# A minibinder for a Polaromonas protein tyrosine phosphatase

The target was a protein tyrosine phosphatase from Polaromonas sp. YR568, or possibly one domain of it.

Target sequence: MARPSIHVLFVSCANRARSILAEACLNQLGKGRFHAFSCGMPGHTGGPIPEPVLEVLETASVATAGLHSKSWNEFTRMGTPRMDFVISLDEATARQHPSWPGQPDTALWGSPAILLPGIDSSELKTMSLQTLYSLRRRLELLVALPMHGSDRAALRSDIRDMAHMA

The site lay on two helices and adjoining loops near the target's C-terminus, and the starting binder, an 88-residue miniprotein, met it with its second and third helices.

Starting binder sequence: MLIRELEAILRRLKEGGKIPEEVYRTFIRLVKESRNPYFPSVDGNERRALLRILFKILFRAYGVDYPEFEKFPPDIEFDDEDDDDDDD

The predicted pose of the binder on its target:
Amino acid sequence: MARPSIHVLFVSCANRARSILAEACLNQLGKGRFHAFSCGMPGHTGGPIPEPVLEVLETASVATAGLHSKSWNEFTRMGTPRMDFVISLDEATARQHPSWPGQPDTALWGSPAILLPGIDSSELKTMSLQTLYSLRRRLELLVALPMHGSDRAALRSDIRDMAHMA
Amino acid sequence: MLIRELEAILRRLKEGGKIPEEVYRTFIRLVKESRNPYFPSVDGNERRALLRILFKILFRAYGVDYPEFEKFPPDIEFDDEDDDDDDD
């Protein structure tokens, strides 16, 4: 009857902008076939999602309920949902992340940081919109992949190739 | 030329039932957006990467057996002017 959804975890340092955009966008695009999550580095998470980031999602008609910054420790404990894919949005989190339970396939989709020191609201909104569209192009290909019956090594290769679309 | 050929191949694959309608719509829109100057600009490197990945997926995941695709994935070069021929 219902097939299990594909679980995808997005990681960025603070989990307040880039990985939030990716999580929200994939949950919309995946239409129940995908269940997206996001997290960041302990010590850098917990801060509020900036209003311009939420505004970009709302203008694109992407749901924002429940989005919040949280540590990757929430995804490494016994009993947590296992991820099928973990996609880091910066090199630092790709190098420093913990061992993920279940040994998901990993990829690095490098995306420039947008929560820059001194950034104003208008500039942050512009950068968030650019980031959303860049991520959306990759996420649309991701949801188009034939996840069932495909060789996992080939899927991993395709997902890693999507990094070059940025 | 190659962009127009890819669109025709995608149409045949959909009509022949080789790819789901939703996959066809996604791929066609991505190809058309790669030519659209309004939202947000896609430079030539991004366009080449998109098309290379689309070819790889069509060949590997959906079983497209089109010999010219095997020549293109790593060395695809596209002329942006080919995108303008469809309306002439």
């Amino acid at each position: 009857m219902a097939r299990p959804s594909i679980h995808v975890l997005f990681v960025s340092c603070a989990n307040r902008a880039r990985s939030i955009l990716a999580e929200a966008c994939l949950n919309q695009l995946g239409k129940g076939r995908f269940h997206a999550f996001s997290c960041g580095m302990p010590g850098h998470t917990g801060g509020p999602i900036p209003e311009p980031v939420l505004e970009v999602l709302e203008t694109a008609s992407v749901a924002t309920a429940g989005l919040h910054s949280k540590s990757w420790n929430e995804f490494t404990r016994m009993g947590t949902p296992r991820m099928d894919f973990v996609i880091s949005l910066d090199e630092a989190t790709a190098r420093q992340h913990p061992s993920w339970p279940g040994q998901p396939d990993t990829a690095l989709w490098g995306s420039p940081a947008i929560l820059l020191p001194g950034i104003d609201s208008s500039e942050l909104k512009t950068m968030s919109l650019q980031t959303l569209y860049s991520l959306r192009r990759r996420l649309e290909l991701l949801v188009a992949l034939p996840m069932h019956g495909s060789d996992r090594a080939a899927l991993r290769s395709d997902i890693r190739d999507m990094a070059h679309m940025a | 030329m190659l962009i127009r050929e890819l669109e025709a191949i995608l149409r045949r694959l959909k009509e022949g039932g080789k790819i789901p309608e939703e996959v066809y719509r996604t791929f066609i829109r991505l190809v058309k957006e790669s030519r659209n100057p309004y939202f947000p600009s896609v430079d030539g490197n991004e366009r080449r990467a998109l098309l290379r990945i689309l070819f790889k997926i069509l060949f590997r995941a959906y079983g497209v057996d089109y010999p010219e695709f095997e020549k293109f994935p790593p060395d695809i070069e596209f002329d942006d002017e080919d995108d303008d021929d469809d309306d002439d």

On the target, Leu141, Ala144, Pro146 and Met165 offered nonpolar surface, flanked by the charged Arg137, Glu140, Asp158 and Asp161. All structures and binding changes described here were computed, and none was measured in the laboratory. Each variant carried one or more replacements in the binder and was compared with the running best from which it was made.

1. L30N underperformed the starting design in silico. Leu30, in the binder's second helix, had rested against the target's Arg137. The variant could not be placed reliably, so its contacts offered no explanation, although asparagine is shorter than leucine and less suited to a helix.

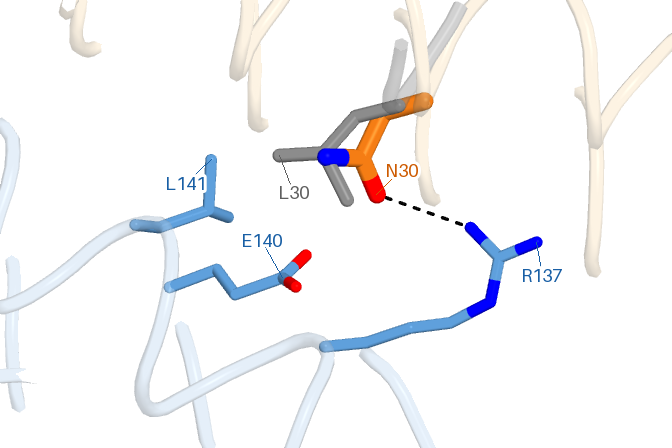
L30N near the target's Arg137, Glu140 and Leu141, with the old side chain gray, the new one orange and target residues blue. In every panel, a dashed line is a polar contact in that particular model; the description keeps to bonds found in a majority of the models.

2. R60K was favored by the calculation and became the running best. In the third helix, Arg60 had touched the target's Ala154 and formed a salt bridge with Asp158. Lysine kept the bridge and, in place of the Ala154 contact, hydrogen-bonded to Ser157. Its compact charged tip may have fitted this polar patch more easily.

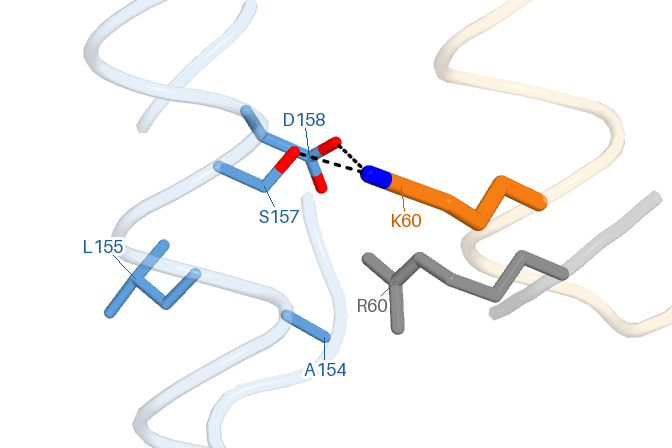
R60K beside the target's Ala154, Ser157 and Asp158.

3. E15A/L30Q/L50H/I53M ranked higher, and all four replacements were carried forward. Where Leu30 had only leaned on the target's Arg137 and Leu141, Gln30 lay along Arg137 and hydrogen-bonded to its backbone and to Glu140. In the third helix, His50 kept leucine's contact with Arg137, reached Met165 and bonded to the backbone of Ala166. Met53 retained isoleucine's partners, and position 15 stayed off the interface. The added hydrogen bonds plausibly helped, but no single replacement could be credited.

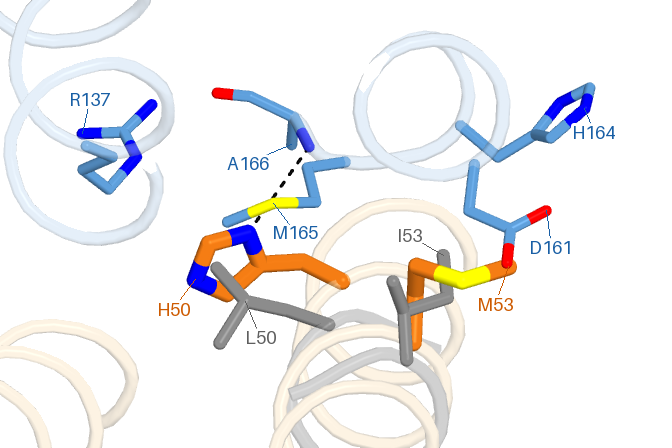
I53M and L50H among the target's Arg137, Asp161, His164, Met165 and Ala166.

4. V23P/T26I/A49F/L54K was predicted to be severely damaging. Leu54, in the third helix, had covered the target's Leu141, whereas Lys54 turned to Glu140 and Met165, and the binder's Arg29 lost its own salt bridge to Glu140. Pro23 met the target's Ala144, Ile26 moved from Glu140 to Val143, and Phe49 only grazed His164, as alanine had. A charge in place of a hydrophobic contact and a proline in the second helix were both possible causes.

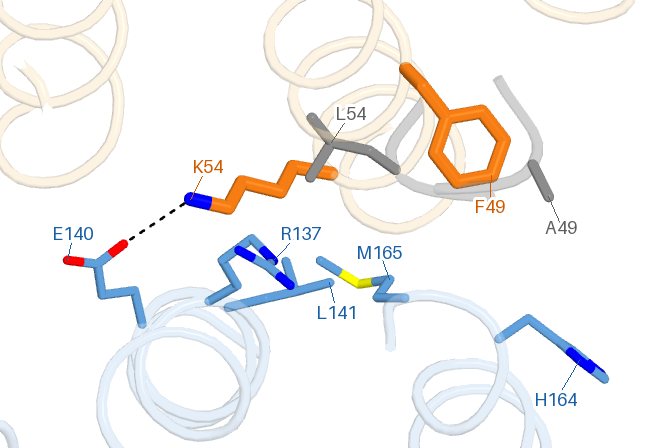
L54K and A49F with the target's Arg137, Glu140, Leu141, His164 and Met165.

5. Q30Y ranked far lower. Tyrosine still touched the target's Arg137 and hydrogen-bonded to Glu140, but it lacked glutamine's bond to the Arg137 backbone. The binder's Met53 and Lys56 also lost hold of the target's Asp161, suggesting that the bulky ring disturbed the seating of the third helix.

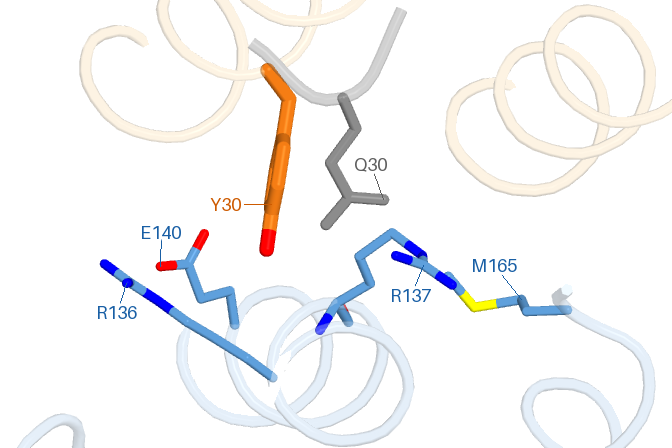
Q30Y beside the target's Arg136, Arg137, Glu140 and Met165.

6. The calculation strongly disfavored Q30R/S41T/L54F/Y62F. Arg30 preserved the bond to the target's Arg137 backbone and formed a salt bridge with Glu140, but it also brought a positive charge close to that of Arg137. Phe62, lacking tyrosine's hydroxyl, lost a hydrogen bond to the Ala144 backbone. Phe54 touched Met165 as well as Leu141, while loop position 41 remained unengaged. Charge repulsion may have contributed, though it was not tested alone.

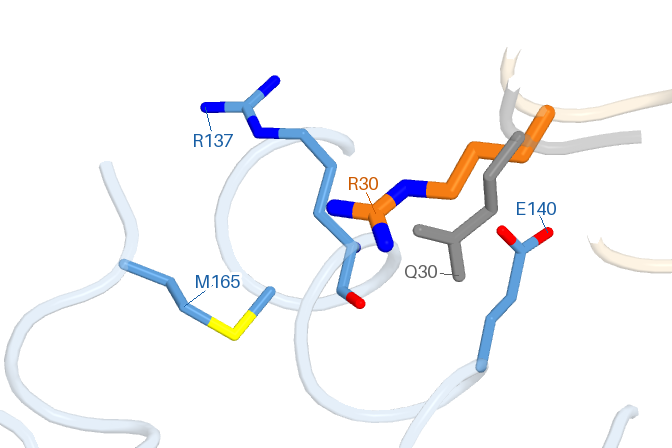
Q30R near the target's Arg137, Glu140 and Met165, with the old binder superimposed on the new pose.

7. A61P underperformed by a wide margin in silico. Ala61, in the third helix, had sat against the target's Pro146, and the variant yielded no dependable binding geometry. Proline cannot donate a backbone hydrogen bond, so a distorted helix was a reasonable, if unconfirmed, explanation.

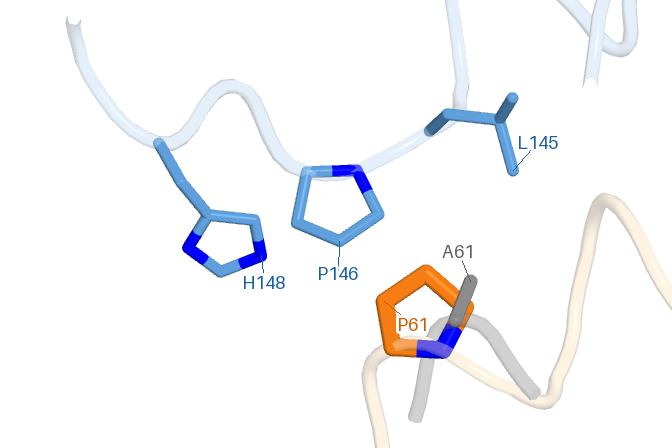
A61P near the target's Leu145, Pro146 and His148, with the variant superimposed on the earlier design's pose.

8. A61N was predicted to be advantageous and was kept. Asparagine exchanged alanine's contact with the target's Pro146 for one with Leu145 and added a hydrogen bond to Asp158. The binder's Phe27 also reached Leu145, although Tyr62 lost its bond to the Ala144 backbone. A short amide seemed to suit this border between nonpolar and acidic surface.

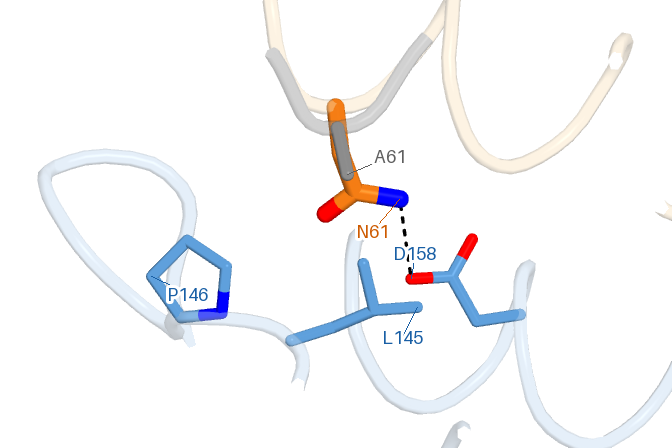
A61N with the target's Leu145, Pro146 and Asp158.

9. V23L was predicted to be very harmful. Val23, in the second helix, had only skimmed the target's Ala144. Leucine pressed against it, and the binder settled in a different position, with Phe27 parted from the target's Leu145 and His50 no longer bonded to Ala166. The longer side chain apparently acted as a wedge.

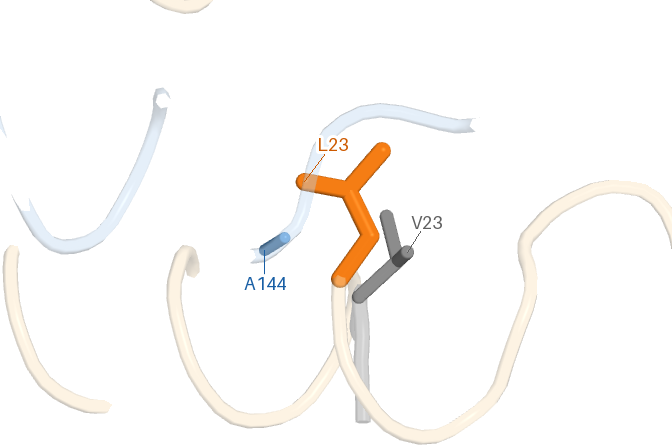
V23L facing the target's Ala144.

10. F27I/P40Y ranked lower than the running best. Phe27, in the second helix, had spanned the target's Leu141 and Leu145, whereas isoleucine reached only Leu141. In a binder loop, Pro40 had touched the target's Ala166, but tyrosine merely brushed Gln130 and Arg137. Reduced hydrophobic cover was a plausible cost, though the two replacements were not separated.

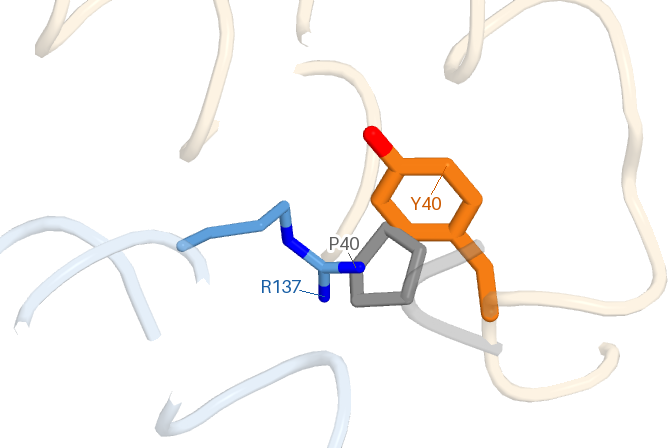
P40Y near the target's Arg137, with the old binder superimposed on the new pose.

11. I57A was heavily disfavored by the calculation. Ile57, in the third helix, had lain against the target's Asp161, while alanine made only glancing contact with Leu141 and Leu145. The binder's His50 also lost its bond to the Ala166 backbone. Shortening this central side chain probably left a poorly filled space in the interface.

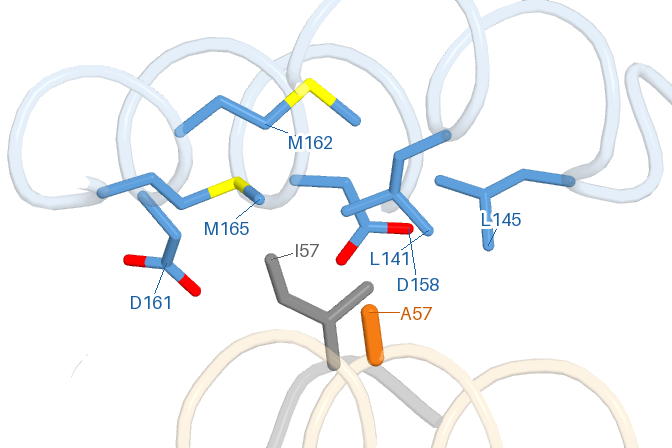
I57A amid the target's Leu141, Leu145, Asp158, Asp161, Met162 and Met165.

12. P40F outperformed the running best in silico and took its place. Phenylalanine gave up proline's contact with the target's Ala166 and settled against Arg137, whose long, flat-ended side chain can pair well with a ring. The binder's Tyr38 also gained the target's Leu129 and Tyr133, so a wider loop footprint may have helped. Tyrosine had not made the same firm contact in variant 10, but it had been accompanied by F27I.

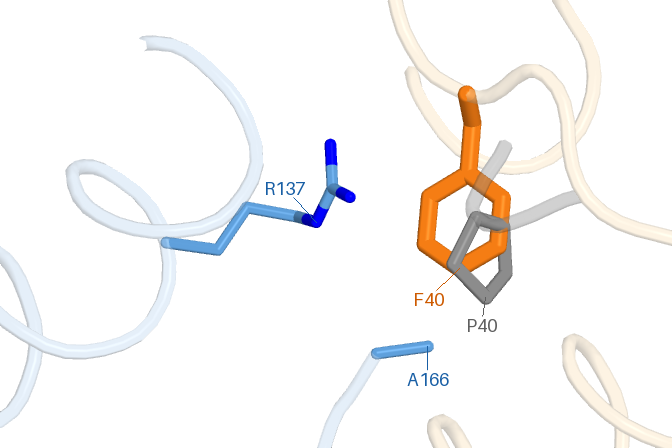
P40F with the target's Arg137 and Ala166.

13. F40Q/D43T was predicted to be harmful. Glutamine did not maintain the ring's contact with the target's Arg137, and the binder's Tyr38 let go of Leu129 and Tyr133. Loop position 43 had no lasting partner before or after. This partial reversal of variant 12 supported a role for Phe40, without excluding an effect of D43T.

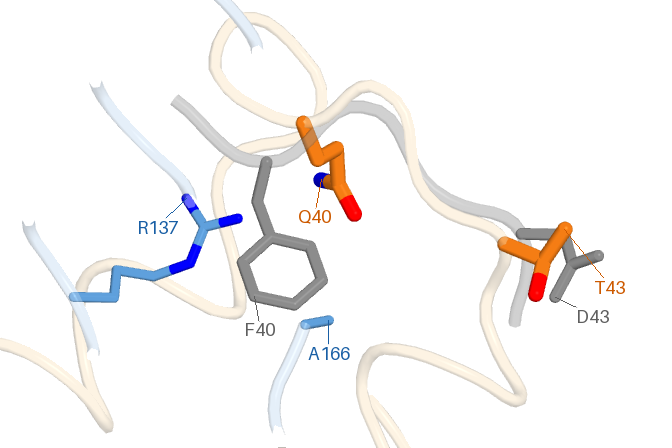
F40Q and D43T near the target's Arg137 and Ala166.

14. F27M/Q30S ranked much lower. Met27 touched the target's Ala144 instead of the Leu141 and Leu145 that phenylalanine had covered. Ser30 kept a hydrogen bond to Glu140 but, being shorter than glutamine, no longer engaged Arg137. The binder also moved on the target, perhaps because two anchors in its second helix had changed at once.

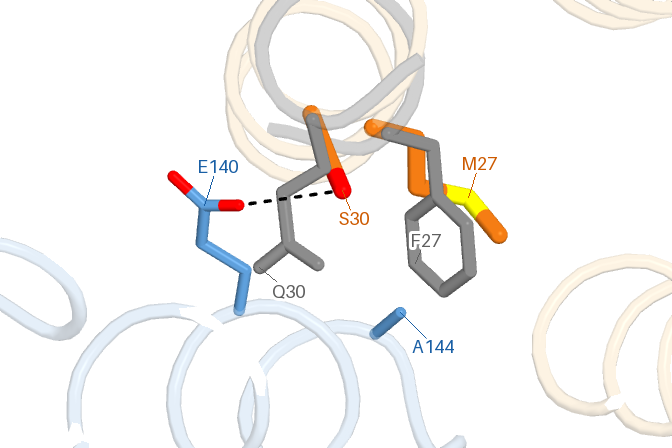
Q30S and F27M beside the target's Glu140 and Ala144, with the old binder superimposed on the new pose.

15. P73F/F78L was predicted to be helpful and was retained. Both positions lay in loop regions of the binder, and neither held a consistent contact with the target before or after. Elsewhere, the binder's Ile57 gained the target's Met162 and Asn61 regained Leu145, while His50 left Arg137. The contacts did not explain the improvement, which may have been indirect.

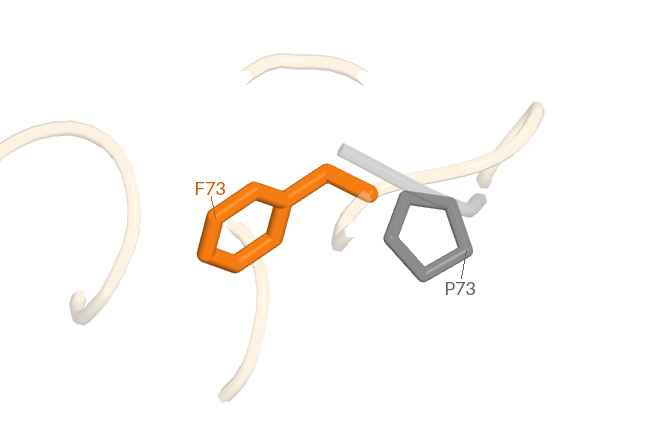
P73F, with no target residue near enough to be drawn.

Variant 15 was the best design overall. It carried E15A/L30Q/P40F/L50H/I53M/R60K/A61N/P73F/F78L, ranked far higher than the starting design and had a confidently predicted interface.

Final binder sequence: MLIRELEAILRRLKAGGKIPEEVYRTFIRQVKESRNPYFFSVDGNERRAHLRMLFKILFKNYGVDYPEFEKFFPDIELDDEDDDDDDD

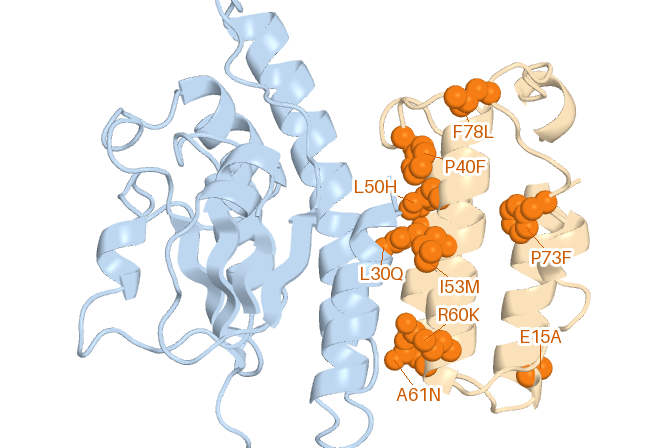
The final complex, with the target pale blue, the binder pale orange and side chains that differ from the start as orange spheres.

The predictions favored a well-filled hydrophobic center, with the binder's Phe27, Leu54 and Ile57 over the target's Leu141 and, between them, Leu145, Met162 and Met165. Around it they favored polar side chains of suitable reach: glutamine at binder position 30 for the Arg137 backbone and Glu140, lysine at 60 for Ser157, Asp158 and Asp161, and asparagine at 61 for Asp158. The binder's Arg29 paired with the target's Glu140, and His50 bonded to the Ala166 backbone, though neither was tested alone. In the loop, phenylalanine at 40 was preferred against the target's Arg137, with the binder's Tyr38 and Phe39 extending the interface to Tyr133.

The calculation disfavored leucine in place of the smaller valine at binder position 23, asparagine or tyrosine at 30, alanine at 57 and proline at 61. Combined replacements gave weaker grounds for avoiding a positive charge at 30 or 54, serine at 30, and loss of the ring at 27 or 40.